Side-chain changes in an antibody Fv against a Bacillales DNA-binding protein

The target was a DNA-binding protein from Bacillales: MHVFEDWNQKLRKTFNETSNEVVLTVTEAGNMLGLSKDQMKVYVDKNNLTKMQIMRSAHRYLLLKSEIDEIVKNK

The starting Fv, with VH and VL each numbered sequentially: VH: QVQLQQSGAELVKPGASVKLSCTPSGFTITEVYIQWVKQRPEQGLEWIGRIKPKNGDTKYDPKFQGKATITADTSSNTAYLQLSSLTSEDTAVYYCASDDPTKGRLFVMDYWGQGTTVTVSS VL: DIEMTQSPSSLGVSVGEKVTMSCKSSQNLLDTAVDTSYLAWYQQKPGQSPKLLIYWEDDRDSGVPDRFTGTGSGTDFTLTISSVKAEDLAVYYCQQYSSYPFTFGAGTKLELK

Predicted starting complex, target first:
């Protein structure tokens, strides 16, 4: 998977620098909570977690690690 | 309205070469990638390769190395596909396609030309 | 090269039926940095050029009716037409664009009974 790899890593670095926060994919956040990608999407919507939209797509977003860490801490 | 206008049908003999053209309207080829796709009669789609006209960078399917040459002329806003040493296996419709320069979806084929039919007859 | 396998090769349906068709890649198309698979679906009606339907696995191109849905995992992808219309008679191709050379599936031909 090499055609897009550098561009997408740069995208995540830009979000980290701009937000002053670490961002996660839905899959990465789900792994921290023991949820599948689909379960994590439902969880994000139910709990109104912050969605950092990417790729000009309404269903493509990154999550804030600070929000996920708080959930893990309170479990 | 965006269109990719391709050159007209070609009837050629085996062993000859042919050069097909693809000219966008509504945008400049330096803003996009131009890709070429082959479709033999009653067959599926085959990706040939693509060019980034801004810098001339090309990639080819290895199956078309030595057969196909993709070029672009930015002054005429036109991309080209040259096919060499033609055989009956080269009889097909050839499409050019491009991404939409305003949508940021690299290598998605947003626009397709009408296709150019090449017929290689002995 | 990434091999793209589509099934079935053809199927006959009536107007109003739900249709699913399969596309499987020999390698994972998922970019884990952005949770995105580089998989597109194209529609080709008889005598016409292909037309983009779906990109990034499940995003519809502008103007594509919402009866067309793409879903999938990194190697297994499905195009669904929730209620077929007569105008949907076409061959449907999947294509990966994650690694060179980009490759198409052989197509699924949708026919009306």
């Amino acid at each position: 998977m090499h055609v897009f790899e550098d561009w997408n890593q740069k995208l995540r670095k830009t979000f980290n620098e701009t937000s002053n926060e670490v961002v996660l994919t839905v899959t990465e956040a789900g792994n921290m909570l023991g949820l599948s990608k689909d379960q994590m999407k439902v969880y994000v919507d139910k709990n109104n977690l912050t969605k950092m939209q990417i790729m000009r797509s309404a269903h493509r977003y990154l999550l804030l690690k600070s929000e996920i860490d708080e959930i893990v801490k309170n479990k | 309205q965006v269109q990719l206008q391709q050159s007209g049908a070609e009837l050629v003999k085996p062993g000859a070469s042919v050069k097909l053209s693809c000219t966008p309207s509504g945008f400049t080829i330096t803003e996009v990638y131009i890709q070429w796709v082959k479709q033999r009669p009653e067959q599926g789609l085959e990706w040939i390769g693509r060019i980034k006209p801004k810098n001339g960078d090309t990639k080819y399917d290895p199956k078309f190395q030595g057969k196909a040459t993709i070029t672009a002329d930015t002054s005429s806003n036109t991309a080209y596909l040259q096919l060499s040493s033609l055989t009956s296996e080269d009889t097909a419709v050839y499409y050019c396609a491009s991404d939409d320069p305003t949508k940021g979806r690299l290598f998605v084929m947003d626009y397709w030309g009408q296709g150019t039919t090449v017929t290689v007859s002995s | 090269d990434i091999e793209m396998t589509q099934s079935p090769s053809s199927l006959g349906v009536s107007v109003g039926e739900k249709v699913t068709m399969s596309c499987k890649s020999s390698q994972n198309l998922l970019d884990t940095a952005v949770d995105t698979s580089y998989l597109a679906w194209y529609q080709q009606k008889p005598g016409q050029s292909p037309k983009l339907l779906i990109y990034w696995e499940d995003d519809r191109d502008s103007g594509v009716p919402d009866r067309f849905t793409g879903t999938g995992s990194g190697t297994d992808f499905t195009l669904t037409i929730s209620s077929v219309k007569a105008e949907d008679l076409a061959v449907y191709y999947c294509q990966q664009y994650s690694s060179y050379p980009f490759t198409f599936g052989a197509g699924t031909k949708l026919e009306l009974k």

All structures and shifts in binding described here were predicted by a computational model, and none was measured.

1. The first candidate changed V to L at VL position 34, where valine lay against target N8, I54 and M55. Computed binding went down sharply, and the starting design remained the current lead. No reliable pose emerged, but the longer leucine may have fitted poorly among its existing neighbors.

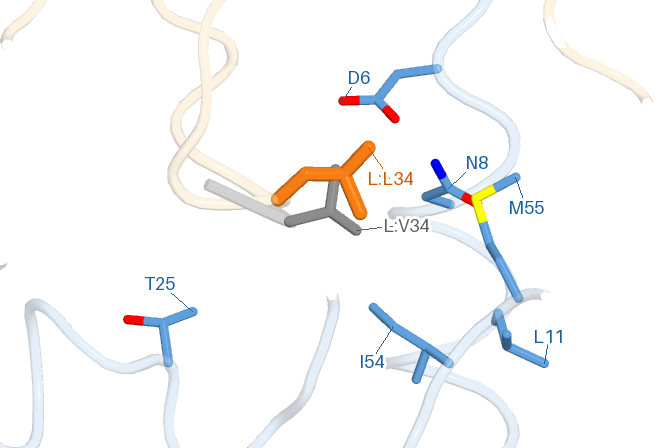
V to L at VL position 34 near target N8, I54 and M55, with the old side chain gray, the new one orange and target residues blue. Throughout, dashed lines are the polar contacts of just the one model drawn; the discussion ignores those that don't recur across predictions.

2. Four VL changes came together: D to V at position 31, Y to F at 38, Y to W at 100 and F to R at 102. D31 and Y38 had hydrogen-bonded to target N8, and Y38 also met target F4. Y100 rested on target V3, which F102 grazed. The candidate came out far behind in the prediction, with no dependable pose. Removing both hydrogen-bonding groups from beside N8 may have contributed.

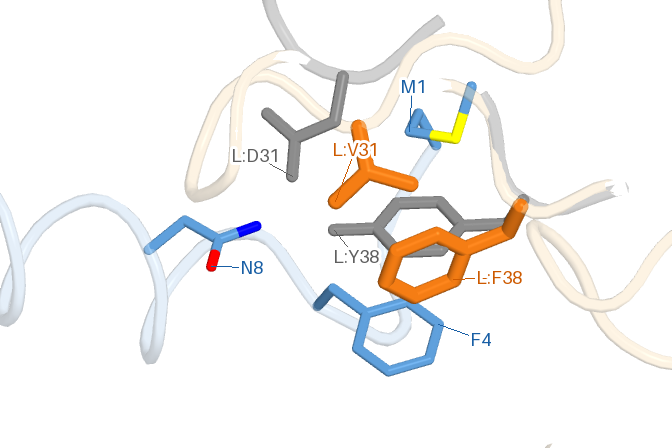
Y to F at VL position 38 and D to V at 31, overlaid on the earlier pose beside target M1, F4 and N8.

3. This candidate changed T to G at VL position 36, Y to G at 100 and F to W at 102. T36 had contacted target M55 and R60, while the two aromatic residues bordered target V3. Predicted binding was much weaker, and the placement was uncertain. The glycines probably gave up packing and loosened their loops, though the tryptophan could also have mattered.

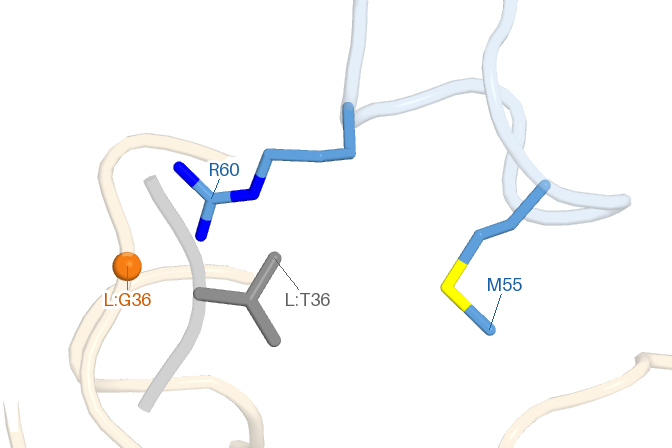
T to G at VL position 36, with target M55 and R60.

4. Next came L to F at VL position 29, D to E at 35, Y to Q at 38 and S to A at 99. L29 had no consistent contact, Y38 met target F4 and N8, and S99 skimmed the target's first three residues. D35 lay against target T25 and hydrogen-bonded with V26, T27 and K37. The set was predicted to impair binding severely and gave no trustworthy structure. Glutamate keeps the charge but may have overreached aspartate's partners, and glutamine lacks a ring to set against F4.

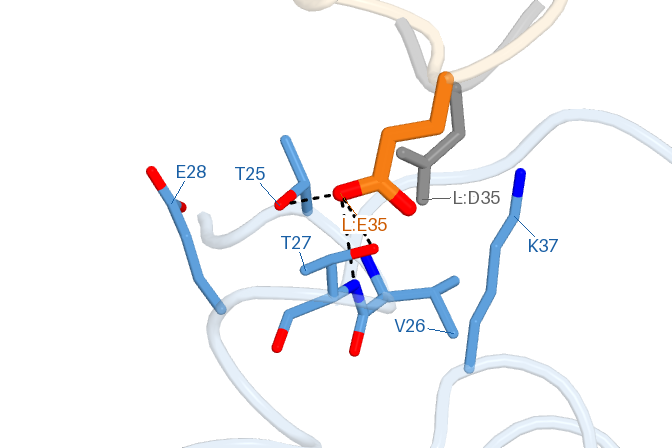
D to E at VL position 35, with target T25, V26, T27 and K37.

5. A single change, D to H at VL position 59, replaced a side chain that hydrogen-bonded to target S57 and H59. Computed binding went down. The new contacts could not be established, but a mostly neutral ring plausibly substituted poorly for a carboxylate near target R60.

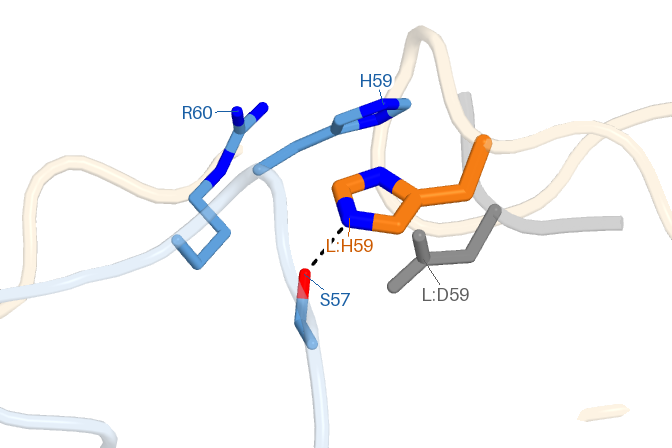
D to H at VL position 59, with target S57, H59 and R60.

6. This candidate combined F to L at VH position 107 with V to L at VL position 34 and T to I at VL 36. On the target, F107 had touched V3 and F4; V34 had touched N8, I54 and M55; and T36 had touched M55 and R60. It came out ahead in the prediction and became the current lead. VH L107 kept the F4 contact, VL L34 exchanged target M55 for L62, and VL I36 only brushed target I54 and R60. VL D35 lost its backbone hydrogen bond to target K37. Since L34 alone had fared badly, its effect apparently depended on the accompanying changes, perhaps the nearby I36.

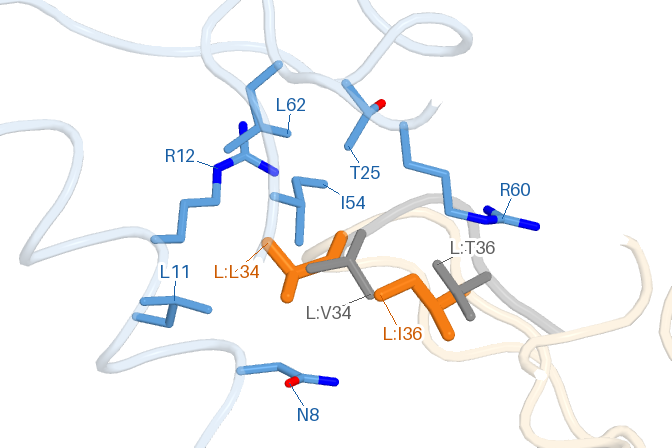
V to L at VL position 34 and T to I at 36, with target N8, I54, R60 and L62.

7. K to Y at VH position 103 joined three VL changes: L to E at 30, T to D at 32 and S to D at 99. S99 had hydrogen-bonded to the backbone of target M1, while the others made only glancing contacts. Predicted binding was far weaker than for the current lead, and no pose was convincing. Three added carboxylates may have repelled one another or the acidic residues already in VL.

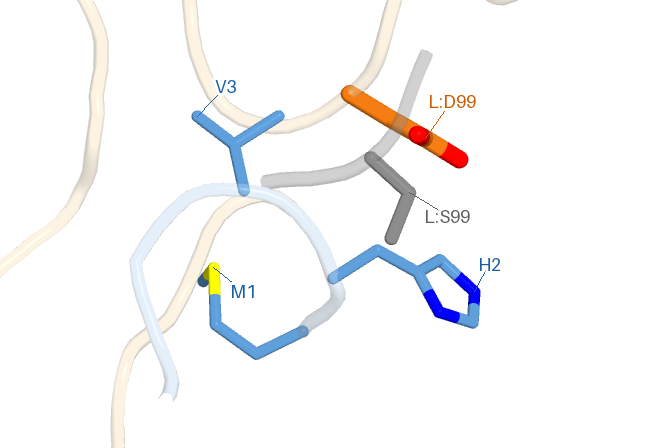
S to D at VL position 99, with target M1, H2 and V3.

8. Changing Y to F at VL position 97 removed the hydroxyl from a ring that rested on target F4. Computed binding went up, making this the current lead. The ring still met F4, and VL D31 gained a hydrogen bond to target H2. Meanwhile, VL S98 lost its bond to H2, and VL D59 lost its contacts with target H59. These mixed shifts did not clearly explain the gain.

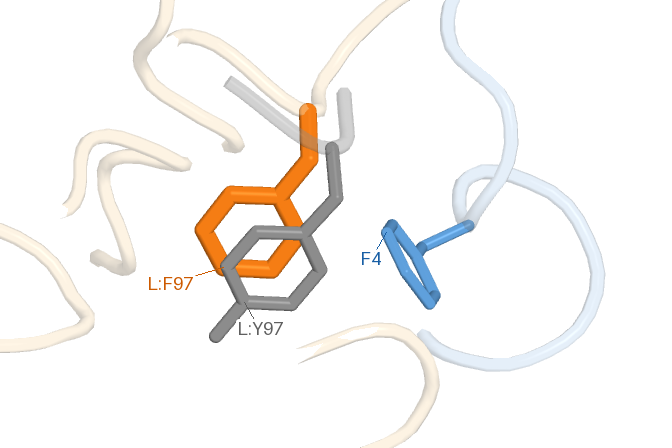
Y to F at VL position 97, with target F4.

9. The next candidate changed L to P at VH position 106, D to E at VL 59 and S to W at VL 98. The old residues had, respectively, touched target F4, formed a salt bridge with target R60 and bonded backbone to backbone with target V3. Computed binding was essentially unchanged, so the current lead stayed. All those interactions survived, while E59 reached target S57 and H59, and W98 and VL Y38 met target H2. VL A33 lost its packing against target N8, so gains and losses may have cancelled.

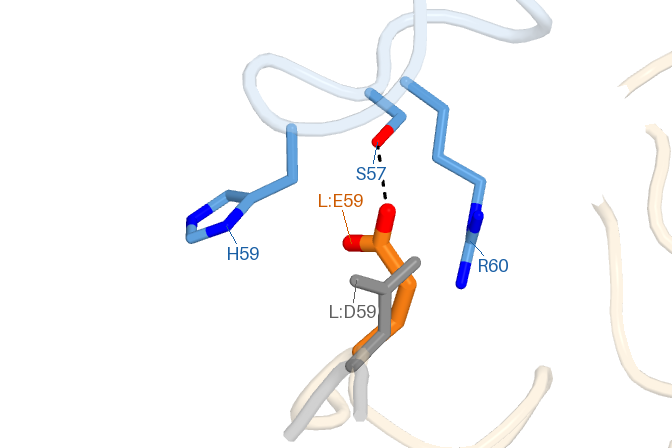
D to E at VL position 59, with target S57, H59 and R60.

10. Four VL residues changed: D to P at position 35, D to Y at 58, S to N at 99 and Y to R at 100. D35 had engaged target T25, T27 and K37 and, through its backbone, R60. D58 formed a salt bridge with R60, and S99 and Y100 bordered target V3. The candidate fell far behind in the prediction, without a credible pose. Losing the acidic partners of both K37 and R60 was a likely cause.

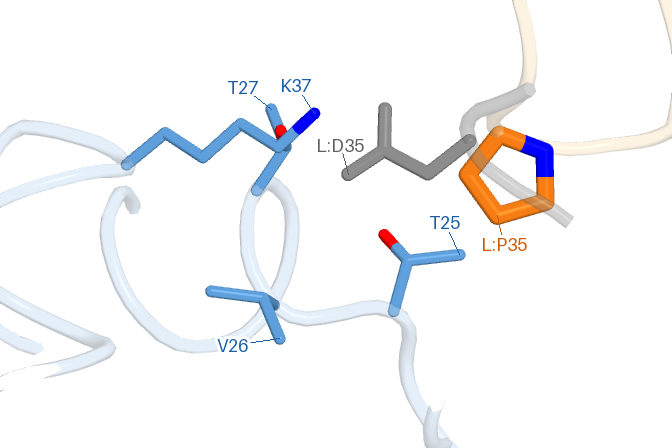
D to P at VL position 35, overlaid on the earlier pose beside target T25, T27 and K37.

11. D to P at VL position 35 recurred, now with D to Y at VL 31, W to Y at 56 and S to R at 99. Besides D35's polar network, this involved D31's hydrogen bonds to target H2 and N8, W56's packing against target M55 and R60, and S99's light contact with the target's N-terminus. Computed binding dropped steeply, leaving the contacts unresolved. Proline cannot reproduce aspartate's hydrogen bonds, although its share of the loss was not isolated.

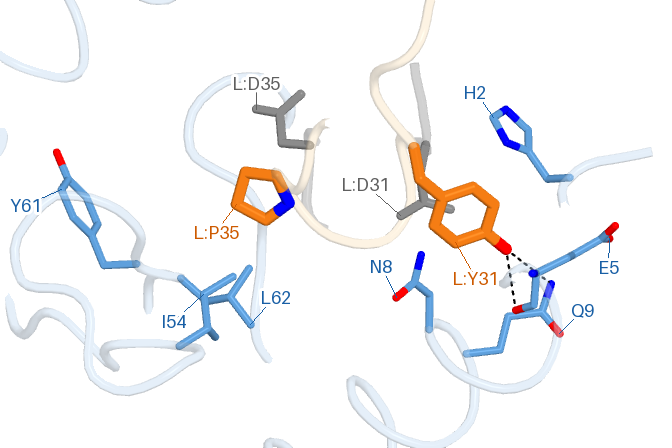
D to P at VL position 35 and D to Y at 31, with target H2, N8, I54 and L62.

12. D to S at VL position 59 replaced an aspartate that formed a salt bridge with target R60. This alone was predicted to impair binding greatly. No reliable structure resulted, but together with the histidine result it suggested that negative charge mattered here.

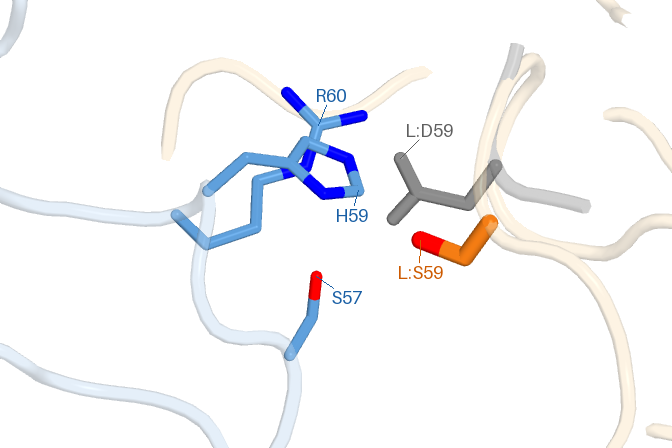
D to S at VL position 59, with target S57, H59 and R60.

13. G to I at VH position 104 came with three VL changes: T to S at 32, L to I at 34 and Y to N at 38. G104 had grazed target M55, and T32 had grazed target R12, T25 and E28. L34 sat against target N8, I54 and L62, and Y38 against target F4 and N8. Predicted binding was much weaker, with the pose in doubt. As in the other candidates that replaced Y38, losing its combination of ring and hydroxyl may have hurt.

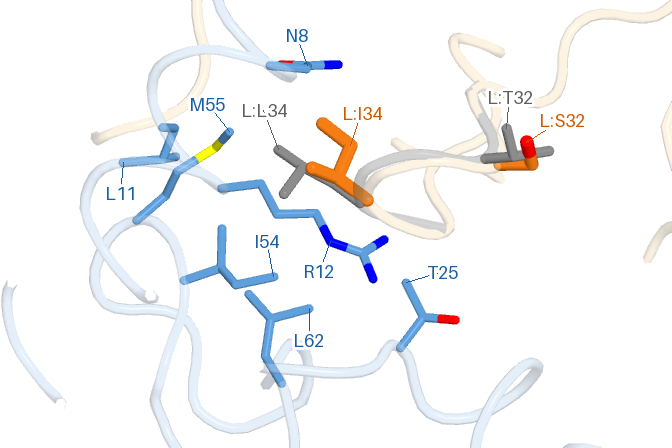
L to I at VL position 34 and T to S at 32, overlaid on the earlier pose beside target N8, R12, I54 and L62.

14. This candidate changed G to R at VH position 104, D to E at VL 59 and S to W at VL 98. The old residues had brushed target M55, paired with target R60 and bonded to the backbone of target V3, respectively. It came out behind in the prediction. R104 only skimmed M55, E59 kept its salt bridge and added hydrogen bonds to target S57, A58 and H59, and W98 met target H2. VL W56, however, lost its packing against R60, which may have outweighed the additions.

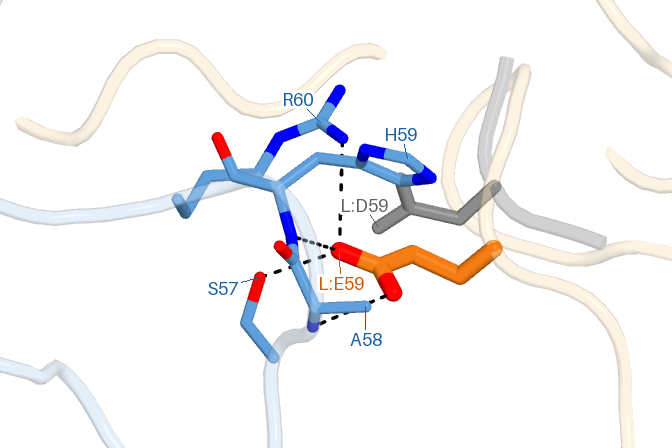
D to E at VL position 59, with target S57, A58, H59 and R60.

15. G to R at VH position 104 and S to W at VL 98 returned, alongside A to W at VL 33 and F to Y at VL 97. G104 and S98 had the contacts just described, A33 touched target N8 and made a backbone hydrogen bond to target R12, and F97 rested on target F4. The set was predicted to improve binding and became the current lead. R104 now lay against target M55, W33 added target Q9, W98 covered target M1 and H2, and Y97 kept F4. VL D59 regained its hydrogen bond to target H59. Broader packing plausibly helped, but no single change could be credited.

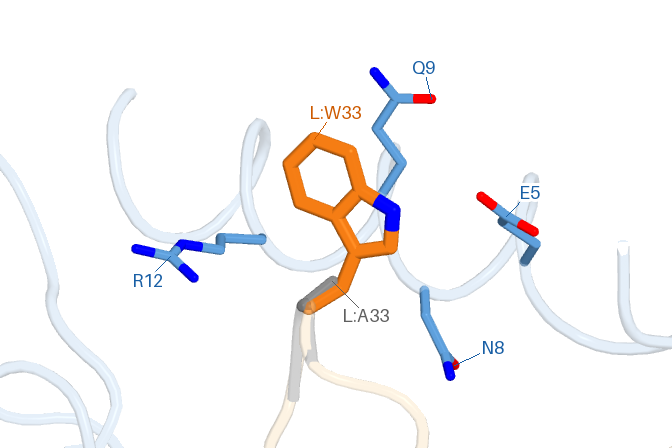
A to W at VL position 33, with target E5, N8, Q9 and R12.

Candidate 15 was the best design overall, with predicted binding far stronger than at the start and a confidently modelled interface. It carried VH R104 and L107 and VL W33, L34, I36 and W98, while VL position 97 had returned to tyrosine.

Its sequence: VH: QVQLQQSGAELVKPGASVKLSCTPSGFTITEVYIQWVKQRPEQGLEWIGRIKPKNGDTKYDPKFQGKATITADTSSNTAYLQLSSLTSEDTAVYYCASDDPTKRRLLVMDYWGQGTTVTVSS VL: DIEMTQSPSSLGVSVGEKVTMSCKSSQNLLDTWLDISYLAWYQQKPGQSPKLLIYWEDDRDSGVPDRFTGTGSGTDFTLTISSVKAEDLAVYYCQQYWSYPFTFGAGTKLELK

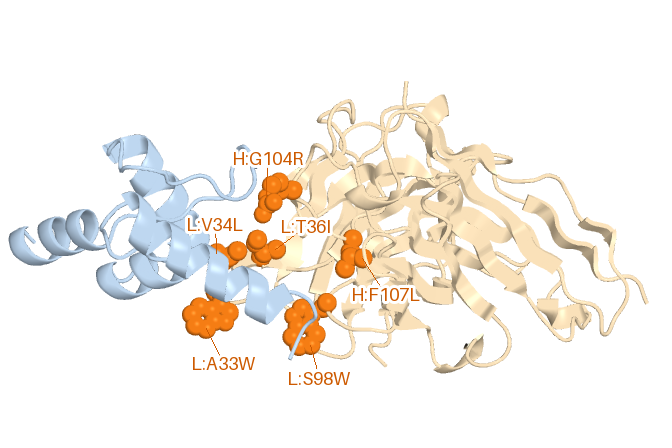
The final complex, with the target pale blue, the binder pale orange and side chains that differ from the start as orange spheres.

For this target, the predictions favored an interface carried mainly by VL. Its polar part relied on aspartates: D35 beside target T27 and K37, D58 and D59 beside target R60, and D31, together with Y38, hydrogen-bonding to target N8. Aromatic residues at VL 38, 97, 98, 100 and 102, helped by VH L107, covered target M1 through F4. Large side chains supplied further packing, with VL W33 on target N8 and Q9, VL L34 on target N8 and I54, and VL W56 and VH R104 on target M55.

The predictions most directly disfavored removing the charge at VL 59, where even glutamate brought no gain in the combinations tried. Replacing VL D31, D35, Y38 or Y100, or adding several acids at the rim, also looked costly, though only within grouped changes. VL L34, VL W98 and VH R104 each appeared in both losing and winning candidates, so they were favored only in particular combinations.